Antibody Fv variants against an MmcQ/YjbR family protein

The target is an MmcQ/YjbR family DNA-binding protein from Actinomycetota.

Target sequence: MLGLDDLRAYANALPEVEEKTHFRLPSFAVRGEPFAGLERGETTAIVAVDRETAGAAVAEDPATYEEVWRNAGRPIWVGVRVRLASVPAERLRELVEAAWRNKAPNRVVAAYDAER

Starting Fv, with VH and VL each numbered sequentially: VH: QVQLQQSGPRLVRPSQTLSLTCAISGDSVGKNSRFWSWIRQSPSRGLEWLGRTFYDKKWIDDYAVSVKSRITVNPDTSRNQFTLQLNSVTPEDTALYYCARTPHILNGGPFVLDYWGQGTLVTVSS VL: QSALTQPASVSGSPGQSITISCTGTSSDVGDLDYVSWYQQHPDKAPKVLLYEVDERSSGVSSRFSGSKSGNTASLTISGLQAEDQADYHCSSYASGSVIVFGGGTKLTVL

All structures and binding outcomes here are a model's predictions, not laboratory measurements.

The first variant is VH K31F, in CDR-H1, where the lysine only grazes target Arg31, Gly32 and Glu33. Predicted affinity is higher, and this becomes the baseline. The phenylalanine lies against target Gly32 and Glu33, and the VH Asn32 backbone gains a hydrogen bond to that glutamate. A flat ring probably covers this surface better than a flexible lysine.

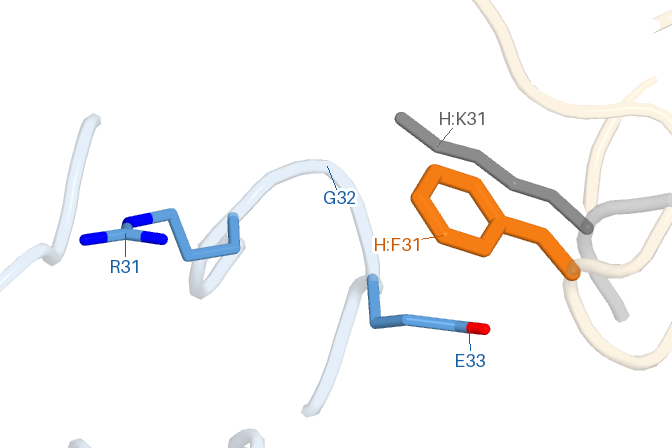
VH K31F, with the old side chain in gray, the new in orange, and target Arg31, Gly32 and Glu33 in blue. Only one of the repeated predictions is pictured each time, with dashes for its possible hydrogen bonds; the text counts only contacts that most of the models share.

VL S58F replaces a CDR-L2 serine at the edge of target Phe23. The mutation is predicted to be tolerated, and the baseline stays. The ring reaches target His22, but VH Asn107 leaves that histidine and VL Ser57 leaves target Phe23, so gains and losses may cancel.

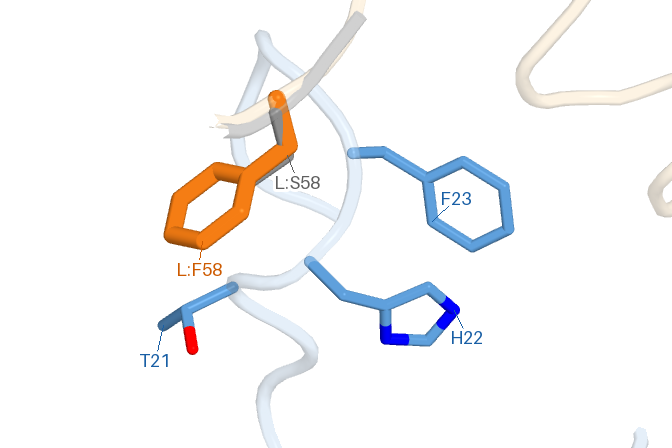
VL S58F with target Thr21, His22 and Phe23.

VH R52D reverses the charge of a CDR-H2 arginine that hydrogen-bonds to the backbone of target Ala72 and sits near the like-charged target Arg74. Predicted affinity is far lower. The aspartate forms a salt bridge with Arg74, but the backbone bond disappears and nearby contacts shift. That bond seems to matter more than relieving the repulsion.

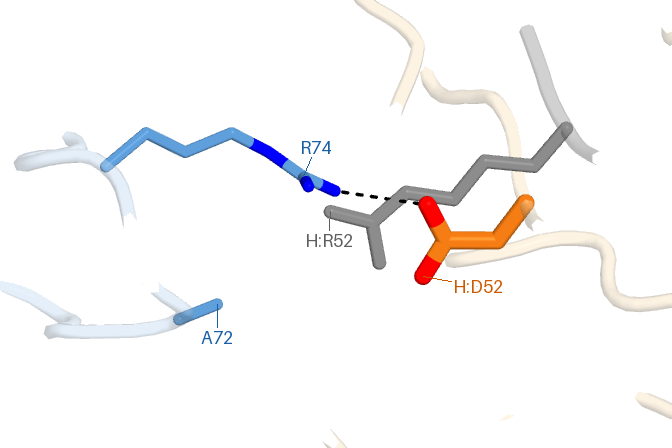
VH R52D with target Ala72 and Arg74.

VH V112A + VL Y34A trims a CDR-H3 valine resting on target Phe23 and a CDR-L1 tyrosine that brushes target Asn71. The pair is predicted to be advantageous and joins the baseline. Neither alanine holds a steady contact in this variant, but new hydrogen bonds link the VH Leu106 backbone to target Arg70, and VH Asn107 to the target Leu38 backbone. Other contacts go, including a salt bridge from VH Arg34 to target Glu33. Smaller side chains may let CDR-H3 settle differently, though neither mutation can be credited alone.

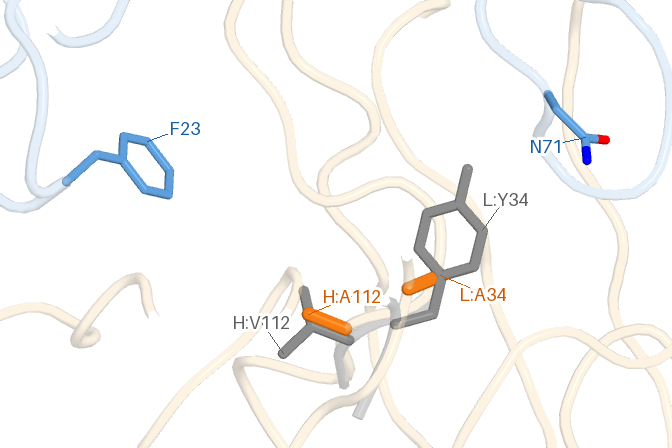
VH V112A + VL Y34A with target Phe23 and Asn71.

In CDR-L2, VL D54T removes a salt bridge to target Arg40. Predicted affinity is about the same, so the aspartate stays. The threonine makes no lasting contact, while VH Asn107 gains contact with target Gly37 and Leu38. Neighbouring acidic VL residues may be enough to satisfy the arginine.

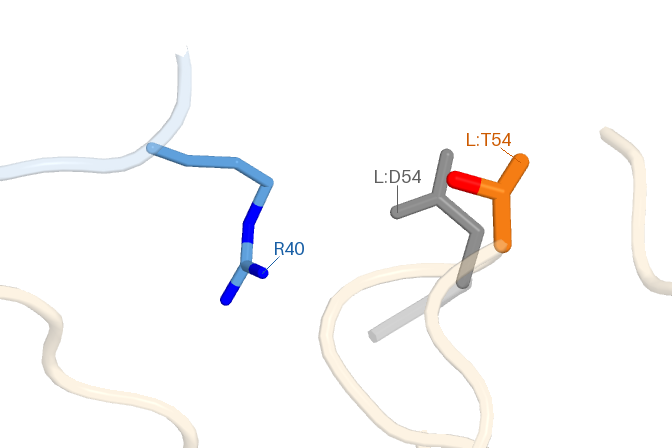
VL D54T with target Arg40.

VL S57V changes a CDR-L2 serine that has no stable target contact in the current baseline. The variant has higher predicted affinity and is carried forward. The valine sits against target Phe23, probably giving that aromatic ring a better nonpolar partner.

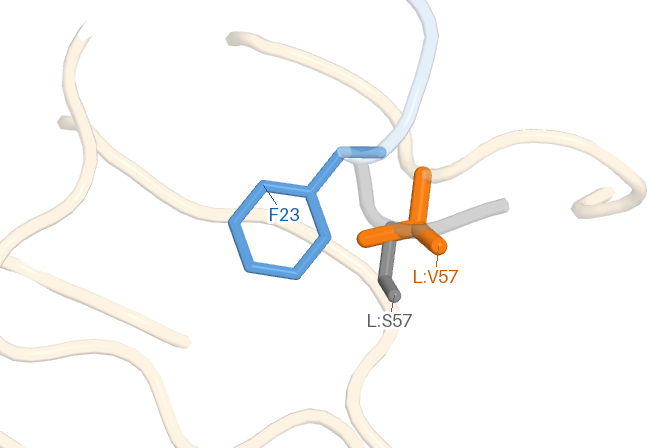
VL S57V with target Phe23.

VL E52Y + D54Y replaces two CDR-L2 acids that form salt bridges with target Arg40; VL Glu52 also bonds to it through its backbone. The combination is predicted to be severely damaging. VL Tyr52 holds no contact, VL Tyr54 hardly reaches the arginine, and VH Ile105 loses its hold on target Arg70. Since VL Asp54 was dispensable alone, the cause could be losing VL Glu52, losing both charges, or adding bulky rings.

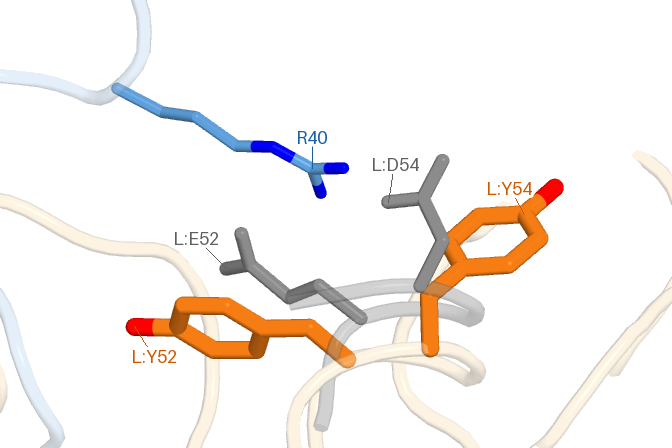
VL E52Y + D54Y with target Arg40.

VH F31K + D56S restores lysine in place of the ring on target Gly32 and Glu33, and changes a CDR-H2 aspartate that skims target Ile76. Predicted affinity is much lower. The lysine touches target Glu33 and bonds to the target Arg31 backbone, while the serine remains marginal. The result fits the earlier preference for phenylalanine, though D56S may contribute.

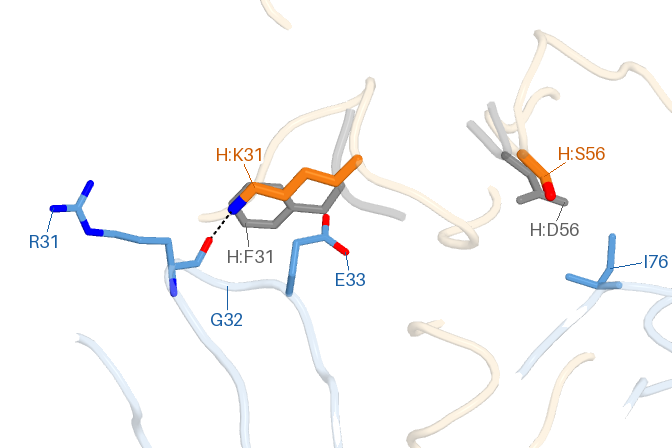
VH F31K + D56S with target Arg31, Gly32, Glu33 and Ile76.

VH F111H alters a CDR-H3 ring lying against target Asn71 and Ala72. This is predicted to be damaging. Histidine keeps the Ala72 contact and hydrogen-bonds to the Asn71 backbone, which apparently does not make up for losing the larger, nonpolar ring.

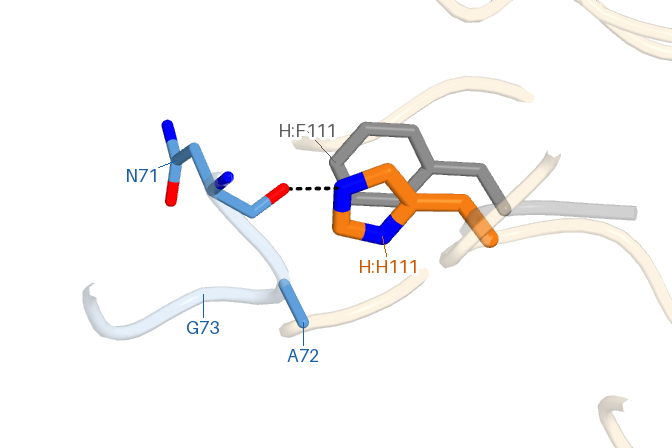
VH F111H with target Asn71, Ala72 and Gly73.

VH F31S + F111H pairs that mutation with removal of the ring covering target Gly32 and Glu33. Predicted affinity falls far below the baseline. The serine only brushes target Glu33, and the histidine scarcely meets target Asn71. The drop exceeds that for F111H alone, again suggesting that VH Phe31 matters.

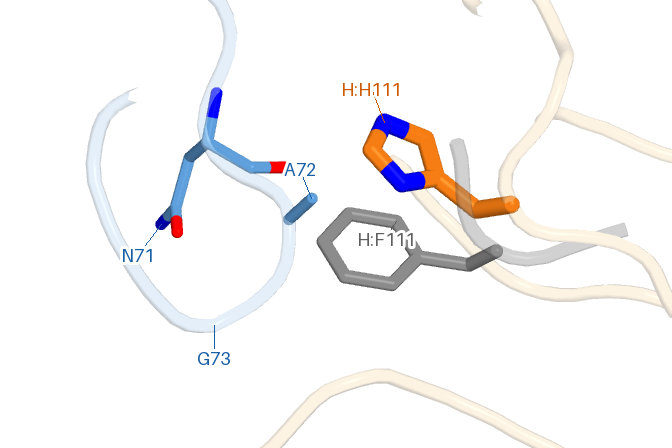
VH F111H with target Asn71, Ala72 and Gly73.

VL V57P + V98P puts prolines at the valine on target Phe23 and at a CDR-L3 valine just reaching target Ala72. Together they are predicted to be highly damaging. Both positions keep similar contacts, and small shifts in CDR-H3 do little to explain the result. Proline's restricted backbone may strain either loop.

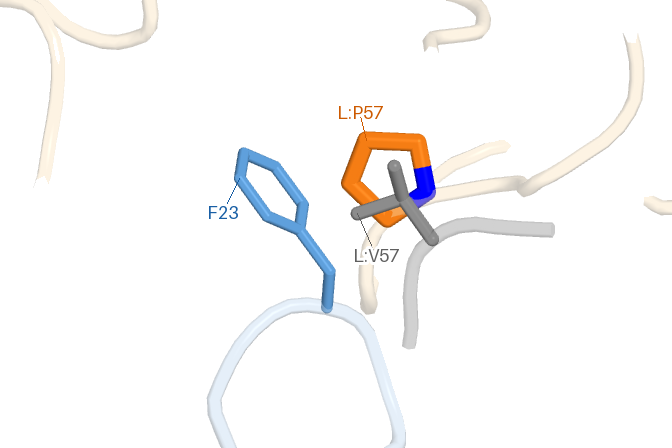
VL V57P with target Phe23.

VH F35V + G109S changes a CDR-H1 ring against target Ala72 and a CDR-H3 glycine grazing target Phe23. The variant has far lower predicted affinity. Neither new residue keeps a steady contact. Valine may be too short, or the loop may need glycine's flexibility; the two effects cannot be separated.

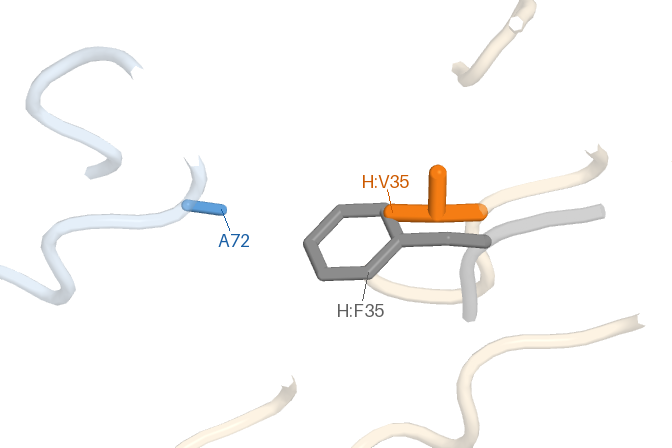
VH F35V with target Ala72.

VH D114W enlarges a CDR-H3 residue resting on target Phe23. Predicted affinity is lower. Tryptophan makes only glancing contact with target His22 and Phe23, and VH Asn107 loses its bonds to the backbone of target Pro26 and Leu38. The added bulk may displace the loop.

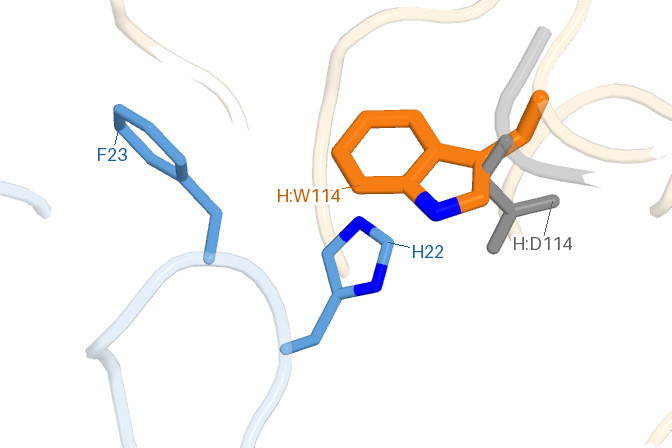
VH D114W with target His22 and Phe23.

VH R52Q puts a neutral residue in place of the arginine that bonds to target Ala72 near target Arg74. It is predicted to be strongly damaging. Glutamine hardly reaches Ala72, and VH Phe54 loses contact with Arg74. As with aspartate, the likely problem is that a shorter side chain cannot supply arginine's hydrogen bond.

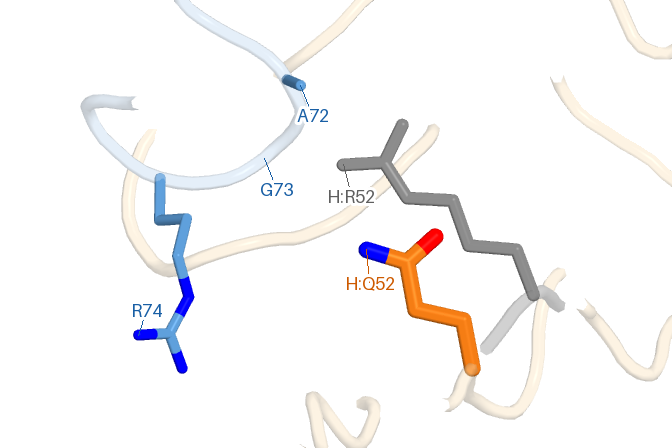
VH R52Q with target Ala72, Gly73 and Arg74.

VH H104D replaces a CDR-H3 histidine that touches target His22 and Pro34 and bonds to His22 through its own backbone. Predicted affinity drops. Aspartate retains only the Pro34 contact. VH Asp114 picks up target His22, but this seems a poor substitute for the ring's fit.

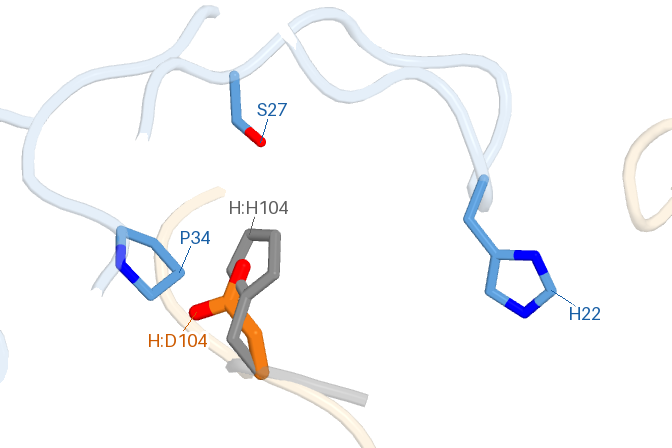
VH H104D with target His22, Ser27 and Pro34.

VL Y51R changes a framework tyrosine lying against target Phe23. The mutation is predicted to be damaging. Arginine still meets Phe23, but VH Asn107 loses its bonds to the target backbone. An aromatic partner probably suits this spot better than a charge, and may help position CDR-H3.

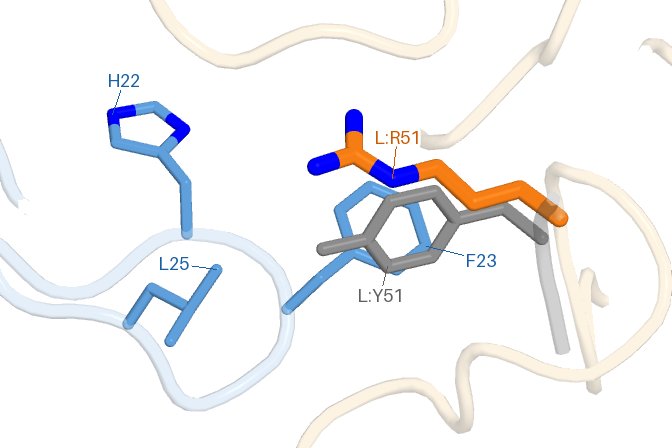
VL Y51R with target His22, Phe23 and Leu25.

VH I105F replaces a CDR-H3 isoleucine that nestles against target Arg70 and Ile76, with its backbone bonded to Arg70. Predicted affinity is lower than the baseline's. The backbone bond survives but the side-chain contacts do not, suggesting that the ring fits poorly where a branched chain sat.

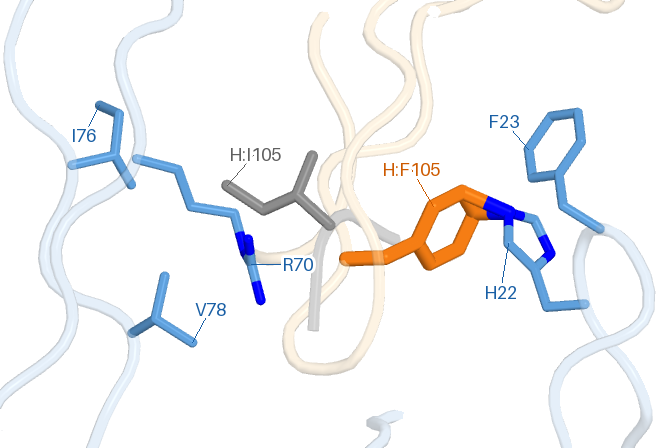
VH I105F with target His22, Phe23, Arg70, Ile76 and Val78.

The best design is VH K31F + VH V112A + VL Y34A + VL S57V, with a confidently modelled interface and far higher predicted affinity than the start.

Its sequence: VH: QVQLQQSGPRLVRPSQTLSLTCAISGDSVGFNSRFWSWIRQSPSRGLEWLGRTFYDKKWIDDYAVSVKSRITVNPDTSRNQFTLQLNSVTPEDTALYYCARTPHILNGGPFALDYWGQGTLVTVSS VL: QSALTQPASVSGSPGQSITISCTGTSSDVGDLDAVSWYQQHPDKAPKVLLYEVDERVSGVSSRFSGSKSGNTASLTISGLQAEDQADYHCSSYASGSVIVFGGGTKLTVL

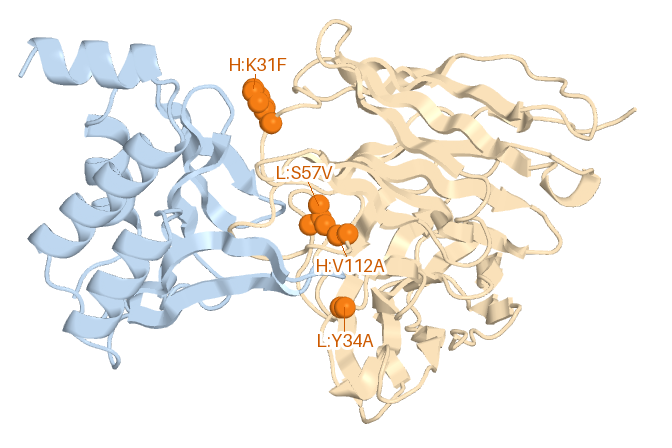
The final complex, with the target in pale blue, the Fv in pale orange and the mutated side chains as orange spheres.

The predictions favor a binder whose CDR-H3 fits closely against the target, with histidine at VH 104, isoleucine at VH 105 and phenylalanine at VH 111. VH Leu106, against target Pro34, Phe35 and Ile46, and VH Asn107, bonded to the target backbone, also look central, though neither is mutated here. Around that loop, the model prefers phenylalanine at VH 31 over target Gly32 and Glu33, and arginine at VH 52 to reach the target Ala72 backbone despite the nearby positive charge. Target Phe23 is best served by an aromatic residue at VL 51 and a small nonpolar one such as valine at VL 57. Target Arg40 appears to want acidic CDR-L2 partners, although VL Asp54 alone can be spared. The alanines at VH 112 and VL 34 are favored as a pair.

The predictions argue against shortening VH Arg52, swapping interface rings for more polar or charged residues, and adding bulk at VH 105 or 114. Tyrosines at VL 52 and 54, prolines at VL 57 and 98, and VH F35V + G109S are also disfavored, each tested only as a pair.